# Designing a minibinder against a Lysinibacillus DUF3658 protein

A phenylalanine, presenting its aromatic ring beside an isoleucine, distinguished this site on a DUF3658 domain-containing protein from Lysinibacillus.

Target sequence, possibly a single domain: MPENFYDSFIVKRLKEMHQEQGHVDFIQTGTFLLELLASMEKQPNIFYLEYRIRYLVYNGTLVLKGIPKSMRHYYVKLRQKTSLV

Starting 94-residue minibinder: DNDIVYTPDEAVQLLEILKELLEIAREQLKDFTSPEAQQLKREFKEFAEEIERNLSKGGVAYVKKHLEIARNIFKKFLKVLRRRHRYRKRVAAQ

Structure prediction before any mutation:
Amino acid sequence: MPENFYDSFIVKRLKEMHQEQGHVDFIQTGTFLLELLASMEKQPNIFYLEYRIRYLVYNGTLVLKGIPKSMRHYYVKLRQKTSLV
Amino acid sequence: DNDIVYTPDEAVQLLEILKELLEIAREQLKDFTSPEAQQLKREFKEFAEEIERNLSKGGVAYVKKHLEIARNIFKKFLKVLRRRHRYRKRVAAQ
């Protein structure tokens, strides 16, 4: 089965934003949604994008900080891979 | 299906979300002084006012148009932010 296109795009774009910052740090979700909206070729449903971001937090791909009541009040970043050797 | 049909309640929620995103973008530009940034702040203000007027009218007929306008405005916004980031990197490297 093909992967969800939006999940792959969300992860790819967030990884690029971390690289532009020079480190992995929390990004305000509203700012991230603006970046996604501006960079996607098709006009996405903002509710669906936020739903997929929340799903990626739930499944451990992203880390959430803050209160998820509005886009201004919570932040996300990629979960950093850490070797426990 | 990828074509999205909005109910009246969904249309109102989308317009409210667009207002929130405009406020976030305006906050990020508050210290920018370039003519491009000043023009963009005016566009954000005008667009937010249009959204508020259309919310009072029940909003649904305008959702697709407003999403397209938002996409164009936010593209301009991201260009302004990326340009500032490149400038700040050059100054820090001197």
């Amino acid at each position: 089965m093909p992967e969800n296109f939006y999940d792959s795009f969300i992860v790819k774009r967030l990884k690029e934003m971390h690289q532009e910052q020079g480190h992995v740090d929390f990004i305000q979700t509203g700012t991230f949604l603006l970046e996604l909206l501006a960079s996607m070729e098709k006009q996405p449903n903002i509710f669906y994008l936020e739903y997929r971001i929340r799903y990626l937090v739930y499944n451990g791909t992203l880390v959430l900080k803050g209160i998820p009541k509005s886009m201004r009040h919570y932040y996300v970043k990629l979960r950093q891979k850490t070797s426990l050797v | 299906d990828n074509d999205i049909v909005y109910t009246p309640d969904e249309a109102v929620q989308l317009l409210e979300i667009l207002k929130e995103l405009l406020e976030i973008a305006r906050e990020q530009l508050k210290d920018f002084t370039s003519p491009e940034a000043q023009q963009l702040k005016r566009e954000f203000k005008e667009f937010a006012e249009e959204i508020e007027r259309n919310l009072s009218k029940g909003g649904v007929a305008y959702v697709k148009k407003h999403l397209e306008i938002a996409r164009n405005i936010f593209k301009k916004f991201l260009k302004v932010l990326r340009r500032r980031h490149r400038y700040r990197k050059r100054v820090a490297a001197q």

All structures and outcomes here were computed, and none was measured at the bench.

Binder helix 1 ran from target Phe47 and Ile46 toward Arg72 and Thr31, while helix 3 covered target Leu34, Leu37 and Ala38. Each step made substitutions in the parent, the best binder so far, and they were carried forward only if the variant ranked better.

## Step 1: Arg71Leu, Phe74Asp, Leu78Glu

Binder Arg71 hydrogen-bonded to the target backbone at Met40 and Glu41, Phe74 covered target Leu34 and Leu37, and Leu78 met target Glu35 and Ala38. The variant ranked worse and could not be placed reliably. Carboxylates probably suited this largely nonpolar patch poorly, since burying them costs hydration.

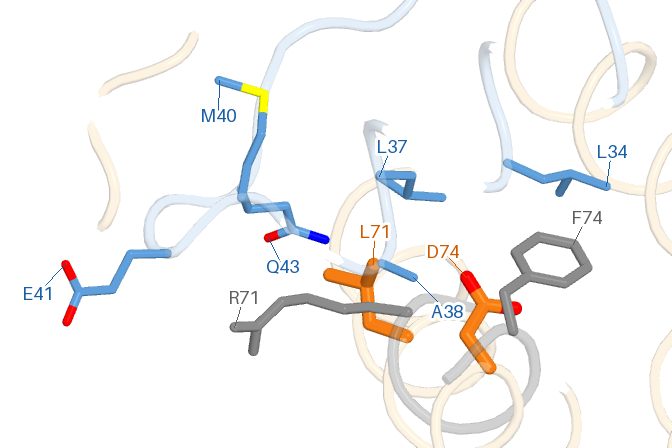
Phe74Asp and Arg71Leu on the parent's pose near target Leu34, Leu37 and Met40, with old side chains gray, new ones orange and target residues blue. Dashes in these pictures mark polar contacts in a single prediction; the description keeps to bonds found in a majority of the models.

## Step 2: Ile24Thr, Ala25Gly, Gln28Met, Arg82Gly

Binder Ile24 touched target Gly30 and Arg72, Ala25 grazed target Leu34, Gln28 hydrogen-bonded to target Thr31, and Arg82 paired with target Glu35. Replacing them was predicted to impair binding. The pose became uncertain, perhaps because polar partners were removed and glycines loosened both helices.

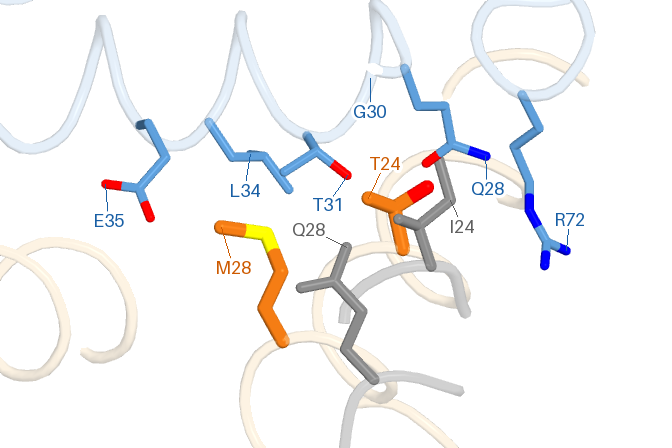
Ile24Thr and Gln28Met near target Gly30, Thr31 and Arg72.

## Step 3: Leu18Gln, Glu23Ala, Arg82Asn

Binder Leu18 and Glu23 only brushed target Ile46 and Arg72, respectively, whereas binder Arg82 formed a salt bridge. The result was a predicted loss, without a dependable pose. Short, neutral asparagine could not reproduce that bridge to target Glu35, which may have contributed.

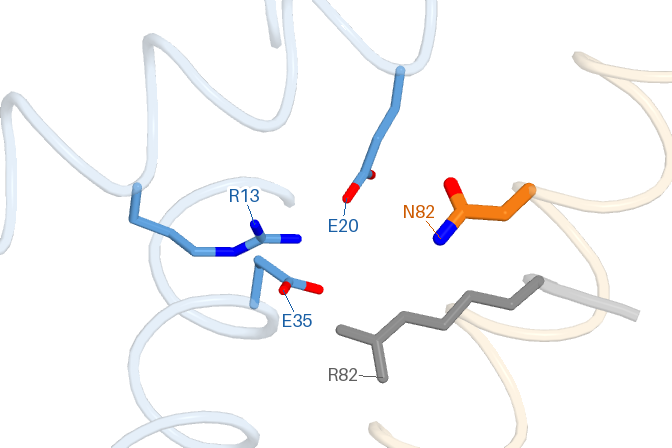
Arg82Asn near target Arg13, Glu20 and Glu35.

## Step 4: Glu27His, Arg71Asn, His85Arg

Binder Arg71 and His85 hydrogen-bonded to the target backbone, the latter at Glu20; binder Glu27 had no lasting partner. The set was predicted to be neutral. Binder Asn71 disengaged, but Arg85 paired with target Glu35 and Phe77 reached target Leu34, possibly compensating.

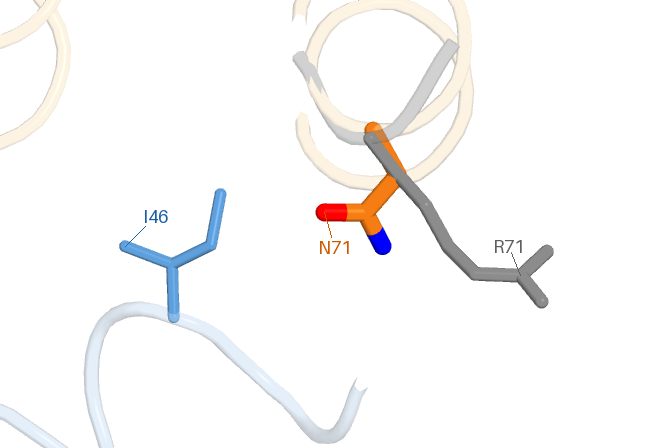
Arg71Asn near target Ile46, with the parent laid onto the new pose.

## Step 5: Glu10Met, Gln13Leu, Leu18Arg

Binder Glu10 and Gln13 rested against target Phe47, and Leu18 skimmed target Ile46. The modelled interface deteriorated, leaving no trustworthy arrangement. Placing a charge near that isoleucine may have outweighed any benefit from greasier neighbours for the ring.

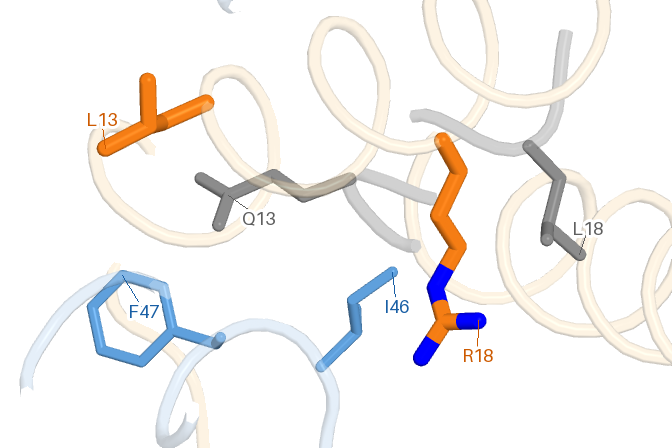
Leu18Arg and Gln13Leu beside target Ile46 and Phe47.

## Step 6: Glu10Gln, Glu20Arg, Glu27Asp, Lys64Glu

Binder Glu10 touched target Phe47, Glu20 lay against target Arg72, Lys64 grazed target Gln43, and Glu27 was free. This combination was predicted to be deleterious. No clear pose emerged; repulsion between binder Arg20 and target Arg72 was a plausible cause.

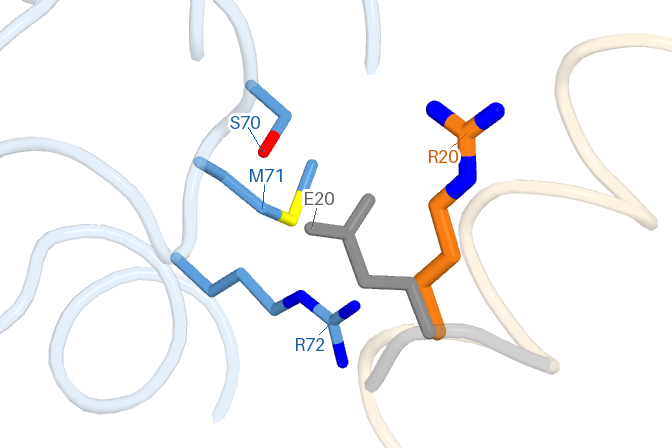
Glu20Arg near target Ser70, Met71 and Arg72.

## Step 7: Ile4Tyr, Tyr6Thr, Leu21Gln

Binder Leu21 nestled against target Gly30, Leu34 and Met71. In a binder loop, Ile4 was unengaged and Tyr6 brushed target Asn45. The variant ranked worse, its placement unresolved. A polar amide probably fitted badly in the leucine's nonpolar seat.

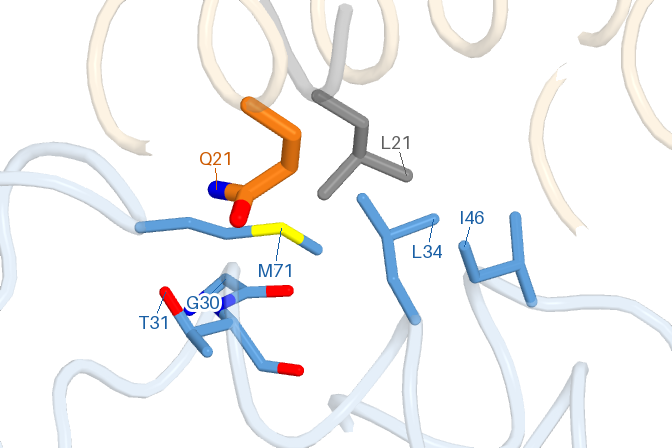
Leu21Gln among target Gly30, Leu34 and Met71.

## Step 8: Ile4Tyr, Lys64Gln, Leu67Met, Arg71Leu

Binder Leu67 and, marginally, Lys64 touched target Gln43; binder Arg71 held the nearby backbone, and Ile4 had no partner. The ranking hardly moved. None of the new residues kept a steady contact, and the pose shifted. Added packing on target Ser70, Arg72 and Ala38 perhaps offset losses at Ile46 and Phe47.

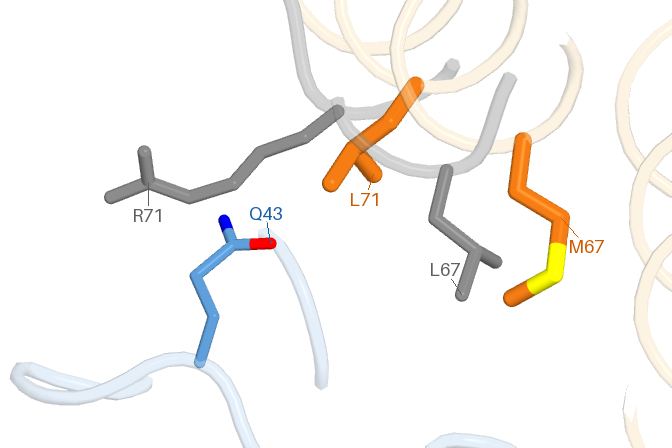
Arg71Leu and Leu67Met near target Gln43, with the parent laid onto the new pose.

## Step 9: Glu20Asn, Glu27Gln, Leu67Tyr

Binder Glu20 adjoined target Arg72, Leu67 adjoined target Gln43, and Glu27 lacked a partner. A predicted loss followed, with no reliable pose. Removing the acid beside the arginine may have hurt even without charge reversal, although tyrosine's bulk offered another explanation.

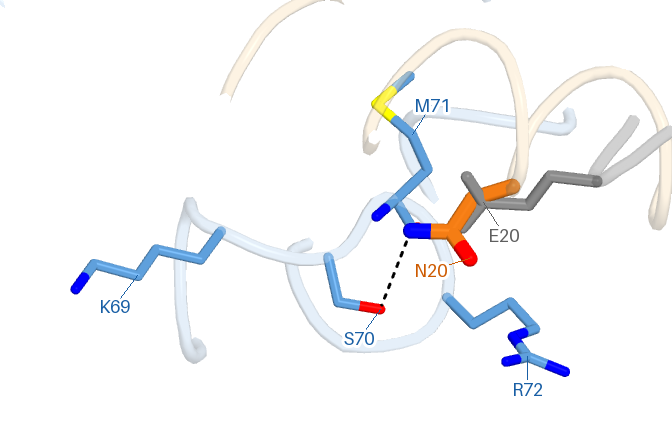
Glu20Asn near target Lys69, Ser70 and Arg72.

## Step 10: Glu20Arg, Leu21Val, Lys75Arg

Binder Glu20 met target Arg72, Leu21 sat by target Gly30, Leu34 and Met71, and Lys75 touched target Ala38. These substitutions were predicted to impair binding. The binder's position was undetermined, but like charges and valine's shorter reach were reasonable suspects.

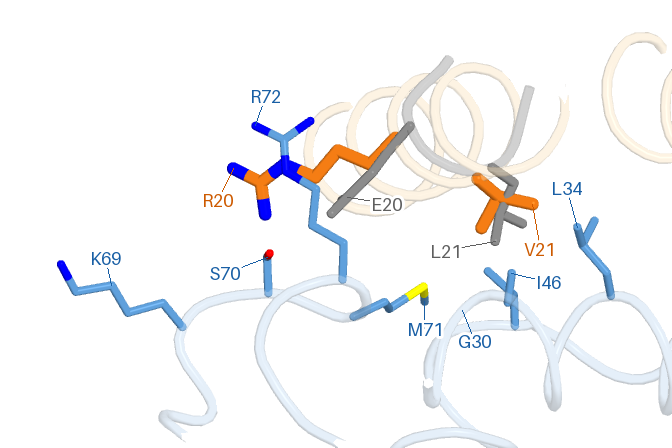
Leu21Val and Glu20Arg near target Gly30, Leu34 and Arg72.

## Step 11: Arg26Leu, Ala61Gly, His85Arg

Of these binder residues, only His85 engaged the target, at the Glu20 backbone. Predicted binding was essentially unchanged. Binder Arg85 formed salt bridges with target Glu20 and Glu35, but its closeness to target Arg13, and lost packing on target Phe47 and Gln43, may have cancelled the benefit.

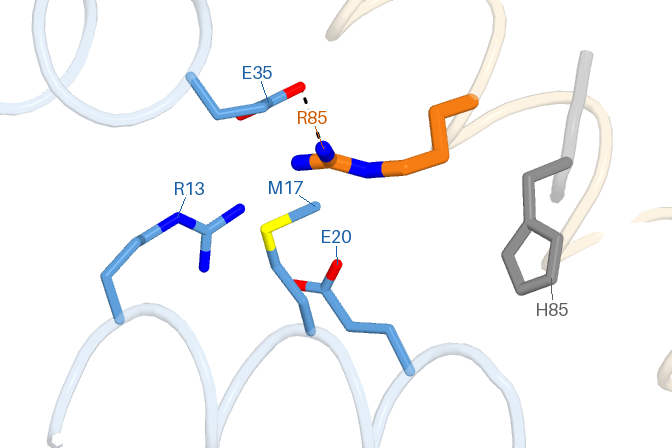
His85Arg among target Arg13, Glu20 and Glu35.

## Step 12: Asn2Glu, Ile4Thr, Ala25Arg, Leu67Ile

Binder Ala25 grazed target Leu34, Leu67 touched target Gln43, and the two loop residues were unengaged. The variant ranked level with the parent. In a shifted pose, binder Arg25 reached target Thr31 while binder Gln28 lost its hydrogen bond there, suggesting an even exchange.

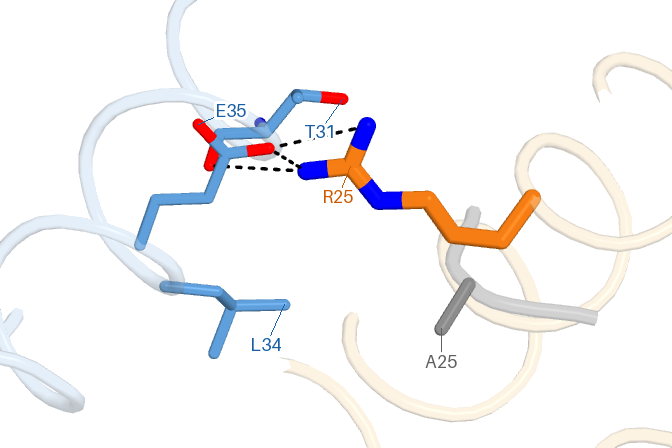
Ala25Arg near target Thr31, Leu34 and Glu35.

## Step 13: Gln13Phe, Glu20Tyr, Arg82Trp

Aromatics replaced the binder's partners for target Phe47, Arg72 and Glu35, respectively. The change was predicted to be deleterious and gave no convincing pose. Large neutral rings were probably poor substitutes for complementary charges.

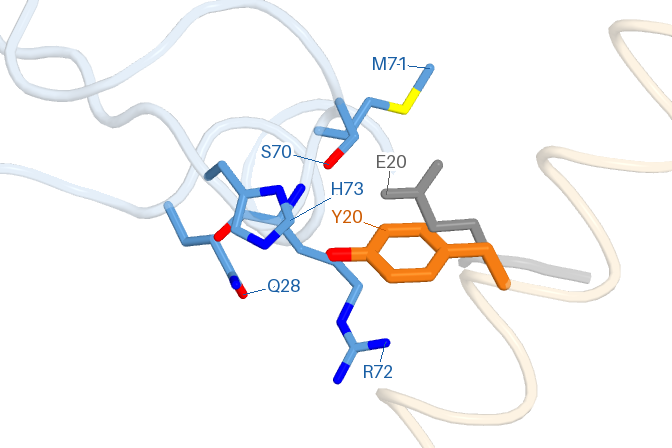
Glu20Tyr on the parent's pose near target Ser70, Arg72 and His73.

## Step 14: Tyr6Pro, Leu21Tyr, Glu23Arg, Arg82Lys

Binder Leu21 occupied its nonpolar seat and Arg82 paired with target Glu35, while binder Tyr6 and Glu23 skimmed target Asn45 and Arg72. The modelled interface deteriorated. Without a dependable pose, crowding by tyrosine near target Gly30 and repulsion near target Arg72 remained conjectures.

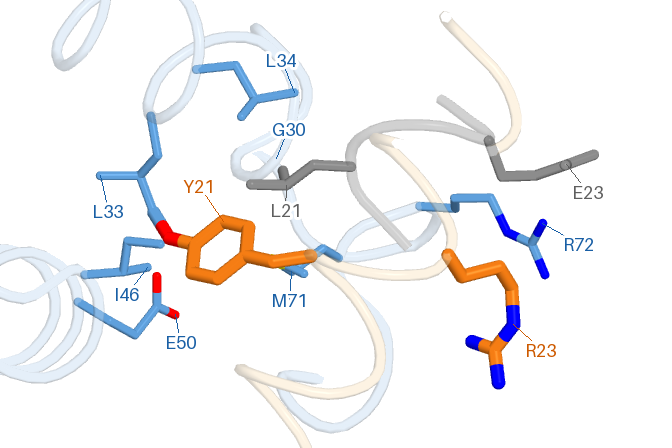
Leu21Tyr and Glu23Arg near target Gly30, Leu34 and Arg72.

## Step 15: Glu10Gln, Gly59Asn, His85Arg, Lys89Arg

Binder Glu10 lay on target Phe47, and His85 bonded to the backbone of target Glu20; binder Gly59 and Lys89 were free. The outcome was a large predicted gain, and this variant became the parent.

Binder Gln10 stayed on the ring, Arg85 formed a salt bridge with target Glu20 and touched target Gln21, and Arg89 just reached the same acid. Binder Ile4 and Tyr6 gained packing on target Pro44 and Phe47. Because both earlier sets containing His85Arg had been neutral, the gain probably depended on the accompanying substitutions.

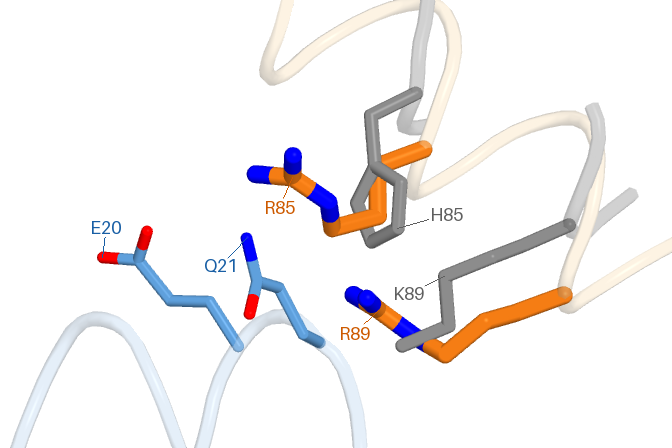
His85Arg and Lys89Arg beside target Glu20 and Gln21.

## Step 16: Gln10Phe, Leu14Phe, Glu20Arg, Glu68Ser

Binder Gln10 and Leu14 covered the target's Ile46–Phe47 patch, Glu20 now touched target Met71, and Glu68 hydrogen-bonded to target Gln43. The variant ranked far worse and had no settled pose. Charge reversal near target Arg72 was again suspect, alongside crowding by the new rings.

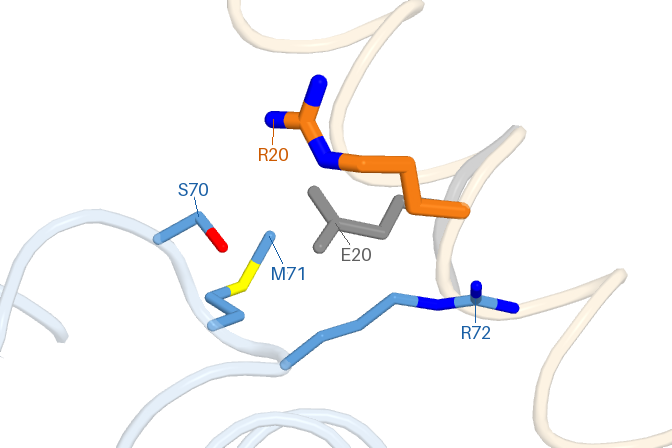
Glu20Arg on the parent's pose near target Ser70, Met71 and Arg72.

## Step 17: Tyr62Lys, Leu67Ile, Arg89Lys

Binder Leu67 touched target Leu37 and Gln43, Arg89 grazed target Glu20, and Tyr62 was unengaged. The set was predicted to be beneficial and was carried forward.

Binder Ile67 now met target Gln43 and Ile46, and the restored Lys89 hydrogen-bonded to the backbone of target Glu20. The binder's own Glu20 gained a salt bridge with target Arg72 and a hydrogen bond to target His73. This polar network may have outweighed lost packing on target Met71 and Phe47.

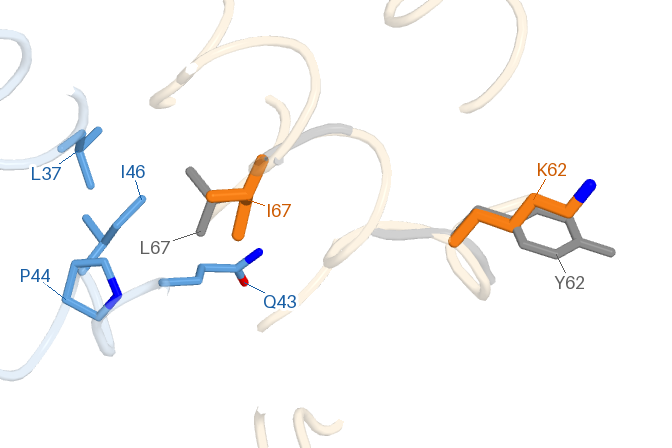
Leu67Ile and Tyr62Lys with target Leu37, Gln43 and Ile46.

## Step 18: Gln13Met, Glu20Tyr, Ile24Glu

Binder Gln13 touched target Phe47, Glu20 engaged target Ser70, Arg72 and His73, and Ile24 lay among target Gln28, Gly30, Arg72 and His73. The predicted loss was large. Binder Met13 kept the ring contact, but Tyr20 merely leaned on target Arg72 and Glu24 scarcely reached target Gln28. Losing the polar network and adjacent packing together was the likely cause.

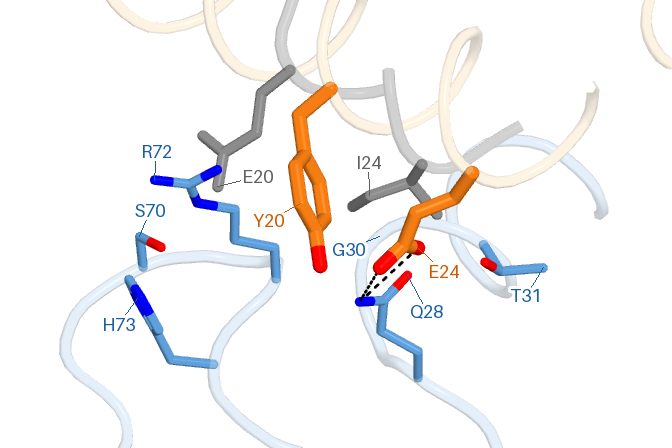
Glu20Tyr and Ile24Glu near target Gln28, Arg72 and His73.

## Step 19: Leu22Ile, Leu81Lys, Arg84Tyr

None of these binder residues had a persistent target contact. Their replacement was predicted to improve binding and was kept. Only binder Lys81 approached the target, brushing Thr31, so the contacts did not explain the gain.

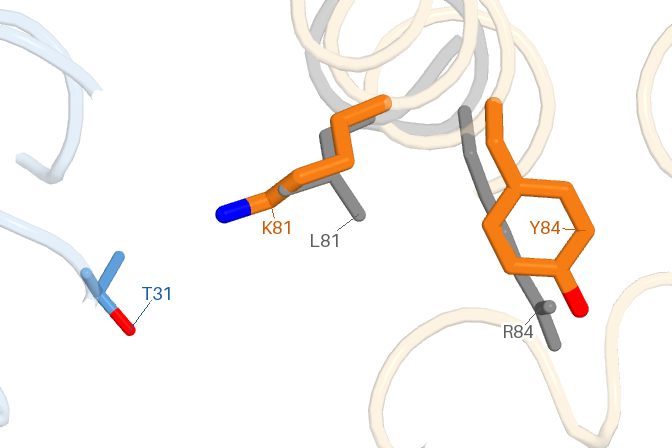
Leu81Lys and Arg84Tyr with target Thr31.

## The resulting design

The best design came from step 19: DNDIVYTPDQAVQLLEILKELIEIAREQLKDFTSPEAQQLKREFKEFAEEIERNLSKGNVAKVKKHIEIARNIFKKFLKVKRRYRRYRKRVAAQ

It carried Glu10Gln, Leu22Ile, Gly59Asn, Tyr62Lys, Leu67Ile, Leu81Lys, Arg84Tyr and His85Arg. It ranked far better than the start, with a confidently modelled interface.

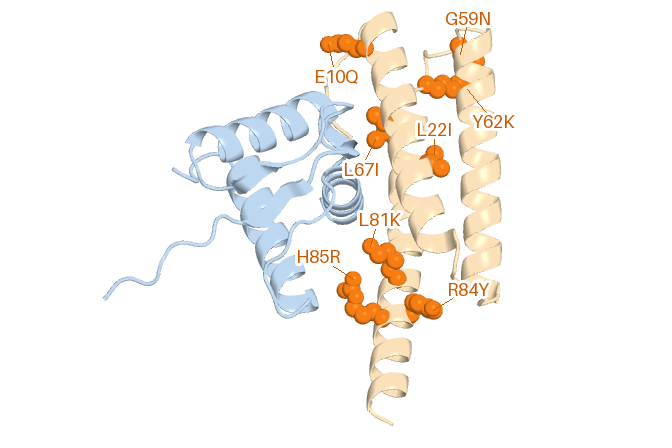
The final complex, with the target pale blue, the binder pale orange and side chains differing from the start as orange spheres.

## What the target wanted

Substitutions always came in groups, so preferences at single positions remained inferences. On binder helix 1, the predictions favored Glu20 facing target Ser70, Arg72 and His73, with aliphatic Leu21 and Ile24 over target Gly30, and Gln28 bonding to target Thr31. Binder Tyr6, Gln10, Gln13, Leu14 and Ile17 enclosed the target's Ile46–Phe47 patch with uncharged side chains.

On helix 3, they favored hydrophobic Phe74, Phe77 and Leu78 around target Leu34, and accommodated Ile67 beside target Gln43. Binder Arg71 was replaceable in the starting design despite its hydrogen bonds. Conversely, every set replacing binder Arg82 ranked worse, although its salt bridge was absent from the final model.

The predictions disfavored sets that removed the acid at binder position 20, changed the size or polarity of Leu21 or Ile24, made Gln13 hydrophobic, or put carboxylates against the target's leucines.